The nanobody covers a mostly nonpolar face of the target, built from strands and the loops beside them, with a short acidic stretch of helix at one edge. The target is a DUF6129 domain-containing protein from Pseudomonadota, belonging to a family whose function is uncharacterised. Every structure and every shift in binding described here is a computed prediction, not a measurement.

Target sequence: MIAEDTLAKVVAQVDSVGLGEATITALRQAWPGVHFTYCSEDEVPARLKPVADGRDFGVYLVSGAEHCVAFTDHLEAATGLVLAARSEED

Starting nanobody, the first baseline: EVQLVESGGGLVQAGGSLRLFCAASGFTGTGGLDAWLRQAPGKRREWVALIQGDGRTMYADSVKDRFTISRDNAKNTVSLQMNSLKPEDTAIYFCARLDHDFNLLWGQGTQVTVSS

Here is the predicted structure of the unmutated complex.
């Protein structure tokens, strides 16, 4: 379960300092009960819509519940966030 | 300790078929989220197909109805059946897994070349 307030704080923090490995390390320290994965949005299924947007990244929810790793649309089921960097030009 | 290794790449004529395999070792569970991605020369790596822990699948529009992702949990392998191959499918194909610890792991890639 990920609180909506947590999602907003994560987006604000990544917007402030940029998306990268150092930012991911800081997020894990701030919210140790939440998993964070960093990738490119080109690597996320195009059919999926982000649940939140930063200036140059999207946020996607992932659940590890019931020993199955899957994307979810529900904060109540989510145990991790995928932070996917966007490219304007591709 | 945990590793993904792709195999099955090669040269194939347009219209042909090829099957890629991704062997996972060092993993302690099943039900991970597995994907195939590809990178053509001069382009960014792009998602191709995905199979979730519960078995649901998704495909990029460019490969839908031509490619099929599947998983054999007993062998801890993921495969990509590629049919009706086109020259634009030429790329290095990578497997990736989001495991139960939410680590994103990548294989080294296998080359697929489709000639006209």
């Amino acid at each position: 379960m990920i609180a909506e307030d947590t999602l907003a704080k994560v987006v604000a923090q990544v917007d402030s300092v940029g998306l990268g490995e150092a930012t991911i390390t800081a997020l894990r320290q701030a919210w140790p009960g939440v998993h964070f994965t960093y990738c490119s949005e080109d690597e996320v299924p195009a059919r999926l819509k982000p649940v939140a947007d930063g200036r140059d990244f999207g946020v996607y929810l992932v659940s590890g519940a019931e020993h199955c790793v899957a994307f979810t649309d529900h904060l109540e089921a989510a145990t991790g966030l995928v932070l996917a960097a966007r490219s304007e030009e591709d | 300790e945990v590793q993904l290794v792709e195999s099955g790449g090669g040269l194939v004529q347009a219209g042909g078929s090829l099957r890629l395999f991704c062997a996972a070792s060092g993993f302690t569970g099943t039900g991970g989220l597995d994907a195939w991605l590809r990178q053509a020369p001069g382009k960014r790596r792009e998602w191709v197909a995905l199979i979730q822990g519960d078995g649901r699948t998704m495909y990029a529009d460019s490969v839908k109805d031509r490619f099929t992702i599947s998983r054999d949990n007993a062998k801890n392998t993921v495969s990509l059946q590629m049919n009706s191959l086109k020259p634009e499918d030429t790329a290095i194909y990578f497997c990736a897994r989001l495991d139960h610890d939410f680590n994103l792991l990548w294989g080294q890639g296998t080359q697929v070349t489709v000639s006209s």

Residues are numbered sequentially along each chain, so nanobody positions may differ from those in antibody numbering schemes.

In the starting model, the nanobody's CDR3 lies along the target strand containing His35 and Thr37. Phe102 packs on target His35, Val62, Gly64 and Gly80, while its backbone hydrogen-bonds to Thr37. Leu98 packs on Thr37, Val62 and Val69, and Leu104 also reaches Thr37. The backbone of Asp101 bonds to His35, and the side chain of His100 to the backbone of His67.

CDR1 and CDR2 meet the target loop from His67 to Phe71. Gly31 and Gly53 each form a backbone-to-backbone hydrogen bond with Val69, Leu33 packs on Val69, Ala70 and Phe71, and the side chain of Gln52 bonds to the backbone of Phe71. Met58 sits on target Pro45 and Leu48. In the framework, Arg44 and Arg45 form salt bridges with target Asp42 and Glu43, and Trp47 packs beside them on Glu43, Val44 and Pro45.

The first mutant carries a single CDR3 replacement, Phe102Gln. It is predicted to impair binding, and the baseline stands. Phe102 fills a largely nonpolar site around target Val62; in the mutant the nanobody settles elsewhere, with Gln102 against target Ala30 and Trp31. A likely reason is that a polar amide is a poor substitute for an aromatic ring at this site.

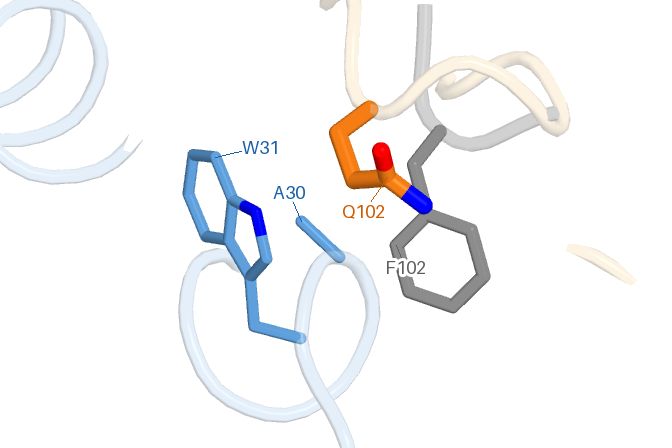
Close-up of Phe102Gln with the old binder superposed, showing target Ala30 and Trp31; the old side chain is gray, the new one orange and the target's residues blue. Throughout, dashed lines are the polar contacts of just the one model drawn; the text counts only contacts that most of the models share.

The next mutant combines Gly32Met and Leu33Trp in CDR1, Met58Tyr in CDR2 and Phe102Tyr in CDR3. The modelled interface deteriorates severely, so the baseline is unchanged. Gly32 only grazes target Val69, but the other three positions all pack on the target, and the model offers no trustworthy placement from which to read new contacts. Three of the four side chains become much bulkier, which may crowd the interface, though no single replacement can be blamed.

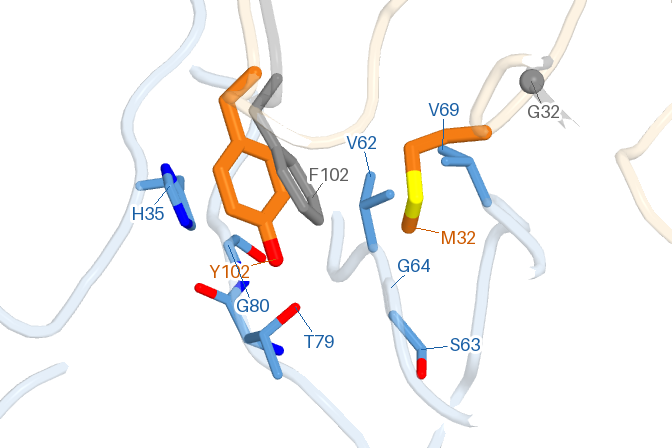
Close-up of Phe102Tyr and Gly32Met, with the variant superposed on the earlier pose and target His35, Val62, Gly64, Val69 and Thr79 among the residues drawn.

Position 102 changes alone in the following mutant, Phe102Ser. Binding is again predicted to be impaired, and the baseline stays. The nanobody shifts to another site, where the backbone of Ser102 bonds to target Gln13, its side chain bonds to the backbone of Ala30, and it packs on Ala30 and Trp31. Serine does find polar partners there, but it is probably too small and too polar to replace what Phe102 provides around Val62.

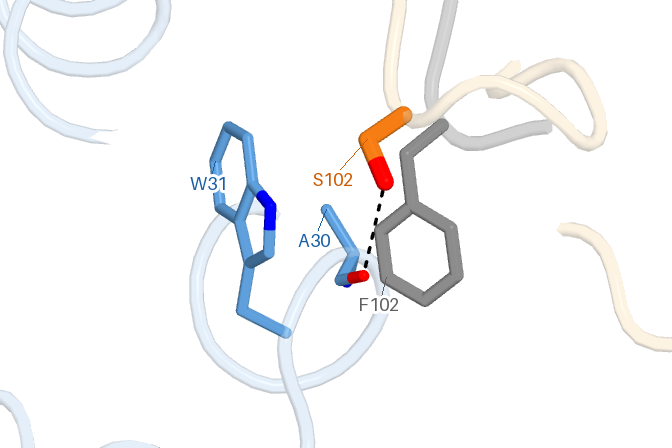
Close-up of Phe102Ser with the old binder superposed, showing target Ala30 and Trp31.

Phe102Leu tests the same CDR3 position. The modelled interface improves, and Leu102 enters the baseline. The smaller side chain packs on target His35, Phe36, Thr37, Val62, Gly80 and Leu81, giving up Gly64 and the backbone bond to Thr37. Asp101 now packs on His35, while Leu98 and Leu104 no longer pack on Thr37. Leucine plausibly suits this site because it stays nonpolar while taking less room than phenylalanine.

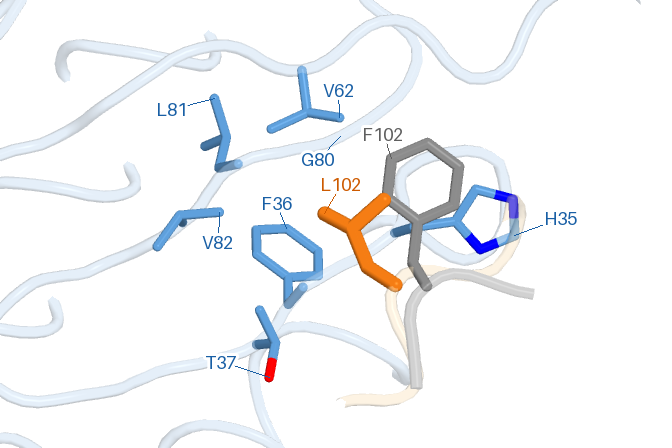
Close-up of Phe102Leu, with target His35, Phe36, Thr37, Val62, Gly80, Leu81 and Val82.

A four-part mutant of the new baseline brings Gly32Ser in CDR1, Gln52Thr and Gly53Asp in CDR2, and Leu98Val in CDR3. It is predicted to impair binding strongly, and none of the four is kept. In the baseline, Gln52 packs on target Ala70 and bonds to the backbone of Phe71, Gly53 pairs with Val69 through its backbone, and Leu98 packs on Val62 and Val69. No dependable pose replaces these contacts. Threonine and valine are both shorter than the residues they replace, so lost reach may contribute, but the four effects cannot be separated.

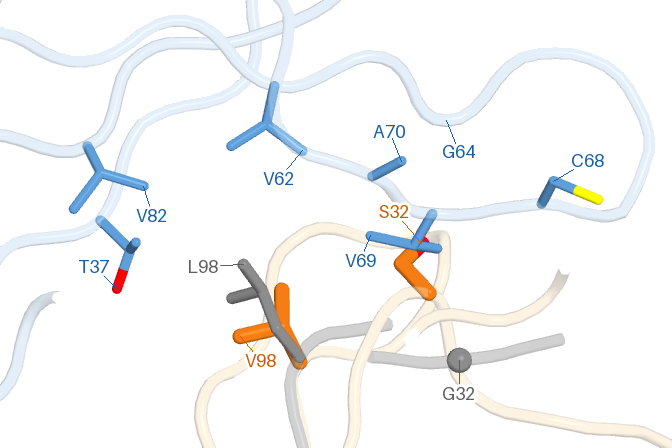
Close-up of Leu98Val and Gly32Ser, with the variant superposed on the earlier pose and target Val62, Val69, Ala70 and Val82 among the residues drawn.

Another mutant joins Gly31Pro and Leu33Tyr in CDR1 with Asp99Arg and Leu104Ile in CDR3. The modelled interface deteriorates severely; the baseline carries on without them. Gly31 supplies a backbone bond to target Val69 and Leu33 packs on Val69, Ala70 and Phe71, whereas Asp99 and Leu104 make only light contact. Proline lacks a backbone N–H and is rigid, which could disturb the pairing at position 31, but the other three changes may matter as much.

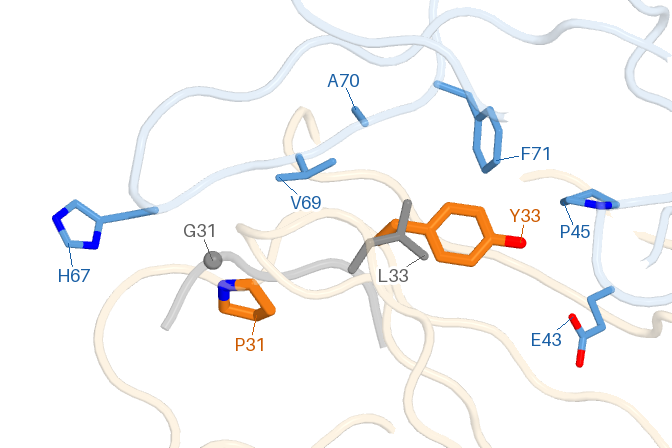
Close-up of Leu33Tyr and Gly31Pro, with target Glu43, Pro45, His67, Val69, Ala70 and Phe71.

Leu33Ser isolates the central CDR1 position. Binding is predicted to be strongly impaired, and Leu33 remains in the baseline. Before the replacement, leucine covers target Val69, Ala70 and Phe71; afterwards the model cannot place the nanobody with confidence. Since nothing else changes, the loss belongs to this position, and serine's small, polar side chain is a reasonable explanation against three nonpolar neighbours.

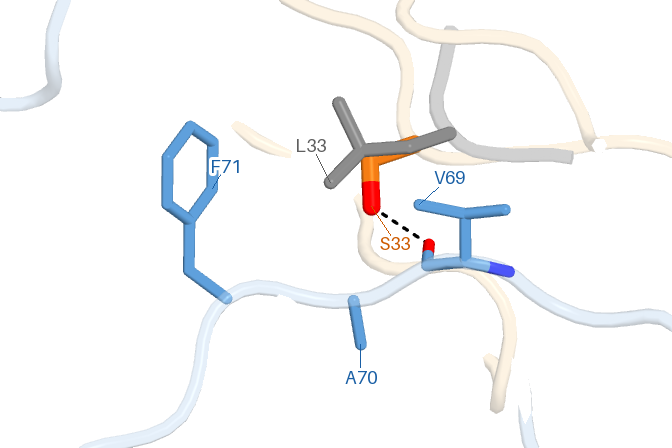
Close-up of Leu33Ser, with target Val69, Ala70 and Phe71.

Leu33Thr, paired with Asp99Val in CDR3, makes the next mutant. The modelled interface deteriorates severely here too, leaving the baseline as it is. Leu33 again loses its defined packing on target Val69, Ala70 and Phe71, while Asp99 had offered only a light touch on Val69. Threonine's hydroxyl may be unwelcome among these nonpolar residues, although Asp99Val could share the blame.

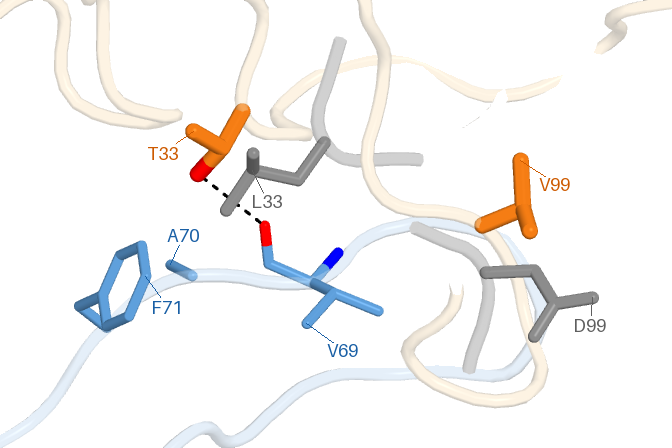
Close-up of Leu33Thr and Asp99Val, with target Val69, Ala70 and Phe71.

Two adjacent CDR1 replacements come next, Gly32Tyr and Leu33Ile. Together they are predicted to improve binding, and both join the baseline. Ile33 packs on target Val69, Ala70 and Phe71 just as Leu33 did, and Tyr32 touches Val69 as lightly as Gly32. Leu98 even loses its packing on Val62. Isoleucine keeps the nonpolar character of the site, but the contacts do not show where the gain comes from or how the pair shares it.

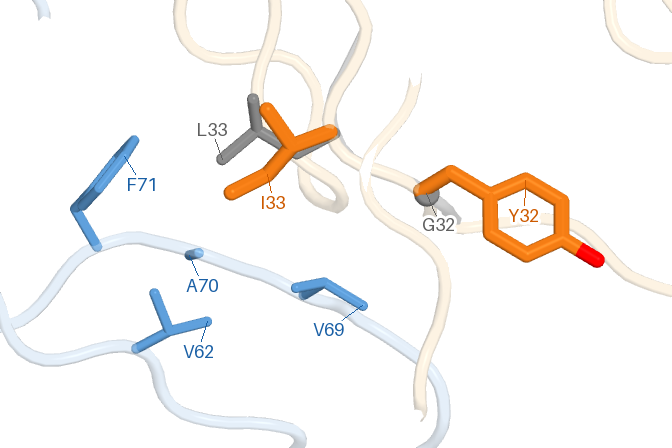
Close-up of Leu33Ile and Gly32Tyr, with target Val62, Val69, Ala70 and Phe71.

The mutant after that has Met58Ile in CDR2 and Asn103Tyr in CDR3. It is predicted to impair binding strongly, and the baseline keeps Met58 and Asn103. Met58 packs on target Pro45 and Leu48, whereas Ile58 ends up against Thr25. Position 103 has no steady target contact in either model. His100 loses its packing on His67, and Asp101 its backbone bond to His35. Isoleucine is shorter than methionine and may not span the same surface, but the two changes are not tested apart.

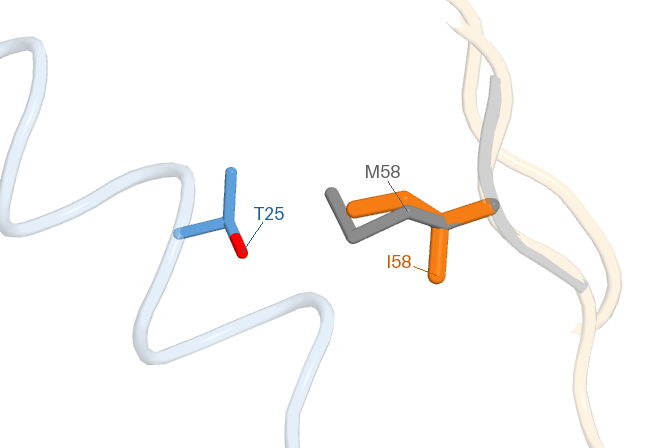
Close-up of Met58Ile with the old binder superposed, showing target Thr25.

Gly31Lys, Tyr32Phe, Gln52Tyr and Leu102Tyr are then combined. The modelled interface deteriorates severely, and the baseline is retained. There are gains: Lys31 packs on target His67 and Cys68, Tyr102 hydrogen-bonds with Thr79 and the backbone of Gly64, and Asp61 forms a salt bridge with Arg47. Yet the backbone bonds from Gly31 and Gly53 to Val69 disappear, as does the Gln52 side-chain bond to Phe71, and Tyr102 packs on fewer residues than Leu102. Lys64 also comes near Arg47, a pairing of like charges that is probably unfavourable. The culprit among the four remains unknown.

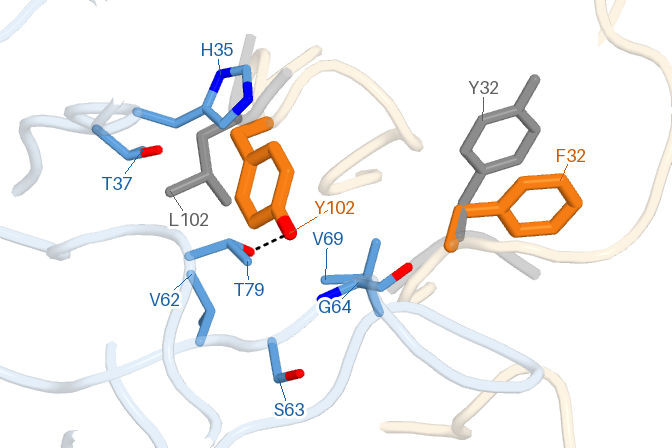
Close-up of Leu102Tyr and Tyr32Phe, with target His35, Thr37, Val62, Gly64, Val69 and Thr79 among the residues drawn.

Two CDR3 replacements, Asp99Trp and Leu102Thr, form the next mutant. Binding is predicted to be strongly impaired, so neither is adopted. Leu102 packs on target His35, Thr37, Val62, Gly80 and Leu81, while Asp99 just brushes Val69; the mutant gives no reliable contacts to compare. Threonine offers less nonpolar surface than leucine, which may weaken this site, but the large tryptophan nearby could be equally harmful.

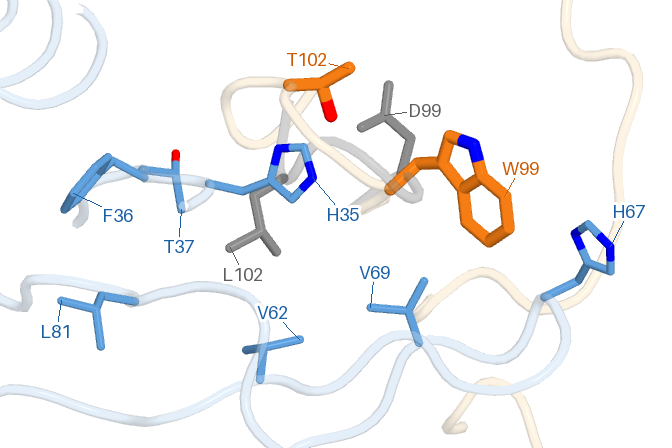
Close-up of Leu102Thr and Asp99Trp, with the variant superposed on the earlier pose and target His35, Phe36, Thr37, Val62 and Val69 among the residues drawn.

Leu98Gln is a lone CDR3 replacement. The modelled interface deteriorates severely, and Leu98 stays in the baseline. Leu98 makes only light contact with target Thr37, Val69 and Val82, so the size of the effect exceeds what its contacts suggest. Putting a polar amide beside two valines is a plausible part of the cost, and the model no longer yields a credible pose.

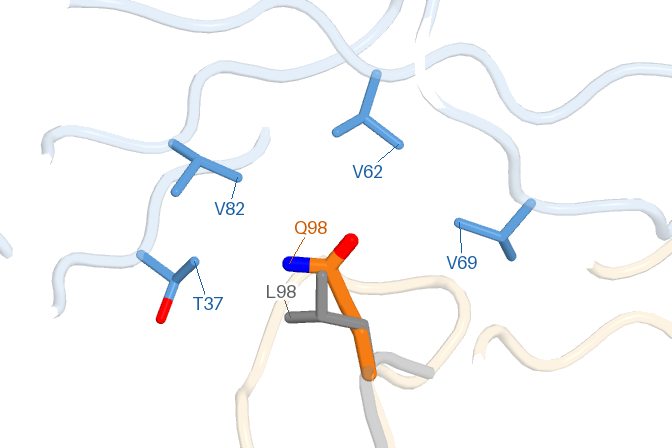
Close-up of Leu98Gln, with the variant superposed on the earlier pose and target Thr37, Val62, Val69 and Val82.

The following mutant spreads four replacements over the loops: Thr30Ser in CDR1, Arg56Ser in CDR2, and His100Arg and Asp101Glu in CDR3. It is predicted to improve binding, and all four enter the baseline. Ser30 still grazes target His67, while Ser56 gives up Arg56's light touch on Ala70 and Phe71. Arg100 brushes His35, Gly64 and Val69 where His100 had packed on His67, Cys68 and Val69. Glu101 keeps the acidic charge and the packing on His35 but loses the backbone bond, and Leu102 gains packing on Phe36. These mixed contacts do not account for the improvement, which belongs to the group.

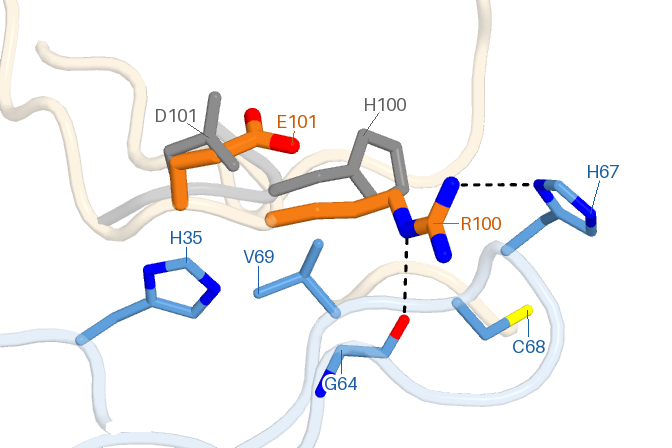
Close-up of His100Arg and Asp101Glu, with target His35, Gly64, His67, Cys68 and Val69.

Gly31Tyr now tests CDR1 by itself. Predicted binding is essentially unchanged, and the baseline keeps Gly31. Tyr31 retains the backbone bond to target Val69, adds another to His67 and packs on Cys68; the backbone of Leu102 also bonds to Thr37. These additions bring no predicted benefit, perhaps because placing a large side chain here has costs that offset them.

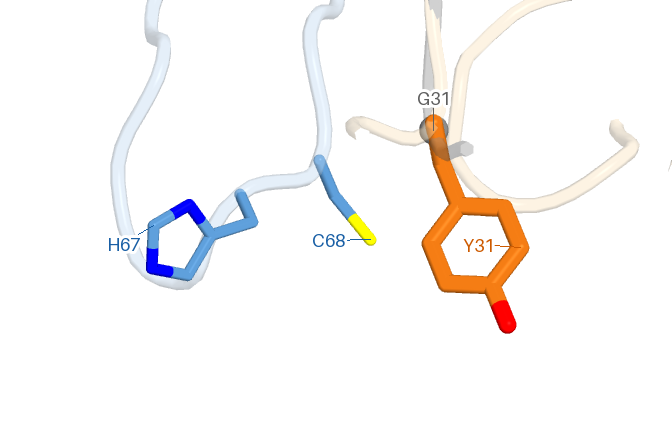
Close-up of Gly31Tyr, with target His67 and Cys68.

A further mutant unites Gly31Leu in CDR1 with Asp99Val, Leu102Trp and Leu104Gly in CDR3. The modelled interface deteriorates severely, and the baseline is untouched. Leu102 had packed along target His35, Phe36 and Thr37 and on Val62, Gly80 and Leu81, and Leu104 had lightly touched Thr37, Tyr38 and Cys39. The mutant has no pose firm enough to interpret. Tryptophan may be too large for the site leucine fills, but that remains one suspicion among four changes.

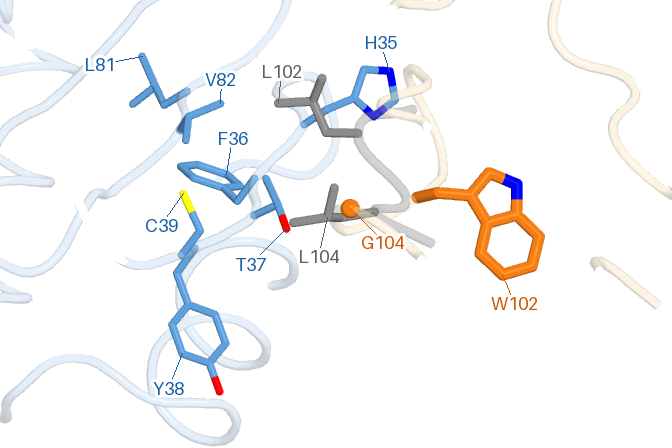
Close-up of Leu102Trp and Leu104Gly, with the variant superposed on the earlier pose and target His35, Phe36, Thr37, Tyr38 and Leu81 among the residues drawn.

Asp99Ser examines a peripheral CDR3 position alone. It leaves predicted binding about level, and the baseline retains Asp99. Both residues only brush target Val69, although Leu50 gains packing on Phe71 in the mutant. With so little contact at position 99, removing the negative charge seems to matter little.

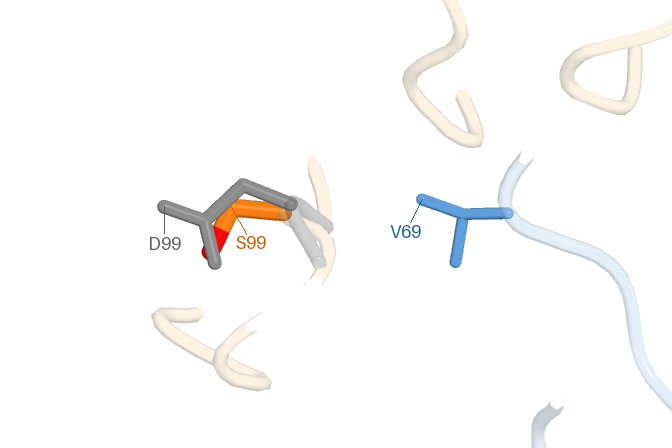
Close-up of Asp99Ser, with target Val69.

Ser30Leu in CDR1, Gln52Met and Met58Trp in CDR2, and Leu98Trp in CDR3 make up another combined mutant. It is predicted to impair binding strongly, and the baseline does not change. The nanobody moves to a different site: Met52 packs on target Gln29, Trp58 on Ala22, and Trp98 on Ala26 and Ala30 with a hydrogen bond to Gln13. The earlier contacts of Gln52 with Ala70 and Phe71, and of Met58 with Pro45, Arg47 and Leu48, are gone. Two added tryptophans may be too bulky for the original fit, but the combination does not reveal which change drives the shift.

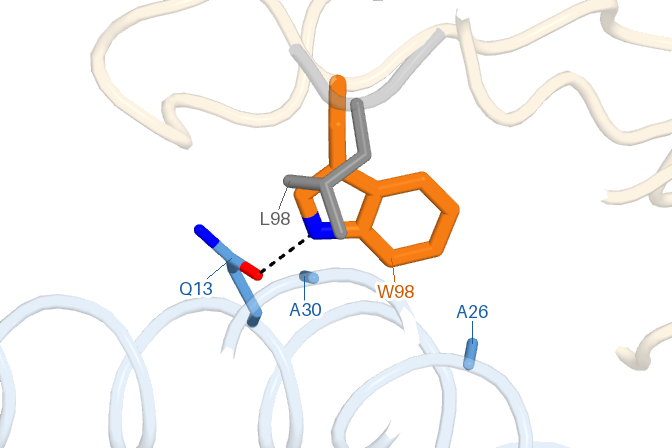
Close-up of Leu98Trp with the old binder superposed, showing target Gln13, Ala26 and Ala30.

The best design overall is therefore the baseline carrying Thr30Ser, Gly32Tyr, Leu33Ile, Arg56Ser, His100Arg, Asp101Glu and Phe102Leu. It is predicted to bind much better than the starting nanobody, in a confidently modelled pose.

Best design: EVQLVESGGGLVQAGGSLRLFCAASGFTGSGYIDAWLRQAPGKRREWVALIQGDGSTMYADSVKDRFTISRDNAKNTVSLQMNSLKPEDTAIYFCARLDRELNLLWGQGTQVTVSS

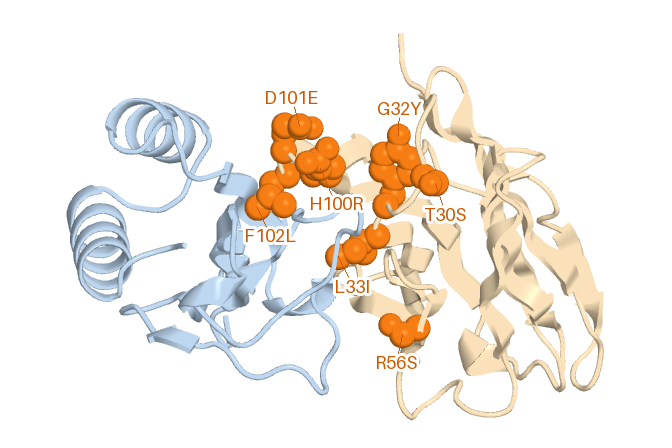
The whole final complex, with the target pale blue, the binder pale orange and the side chains that differ from the start shown as orange spheres.

For this target, the predictions favor a nanobody that puts compact, nonpolar side chains on the strand face and the neighbouring loop. Position 102 is best served by leucine, which packs from target His35 to Leu81; glutamine and serine each do worse alone, and tyrosine, threonine and tryptophan appear only in failed combinations. Position 33 needs a nonpolar residue against Val69, Ala70 and Phe71: isoleucine belongs to a successful pair, serine fails alone, and threonine, tyrosine and tryptophan fail in company. Leucine is the safe choice at position 98, where glutamine alone is very costly and valine and tryptophan occur only in failed groups.

In CDR2, the predictions support keeping Gln52 for its bond to the Phe71 backbone, Gly53 for its backbone pairing with Val69, and Met58 for its packing near Pro45, though their replacements are never tested singly. Gly31 pairs with Val69 in the same way, yet it tolerates tyrosine, and position 99 tolerates serine. Tyr32 and the Ser30, Ser56, Arg100 and Glu101 group come with improvements whose individual shares are unknown. At the acidic edge, Arg45 forms a salt bridge with target Glu43 and Trp47 packs beside it; both persist in the best model, but neither is varied. The clearest thing to avoid is a polar side chain at positions 33, 98 or 102, and bulky aromatics at these three positions also look risky.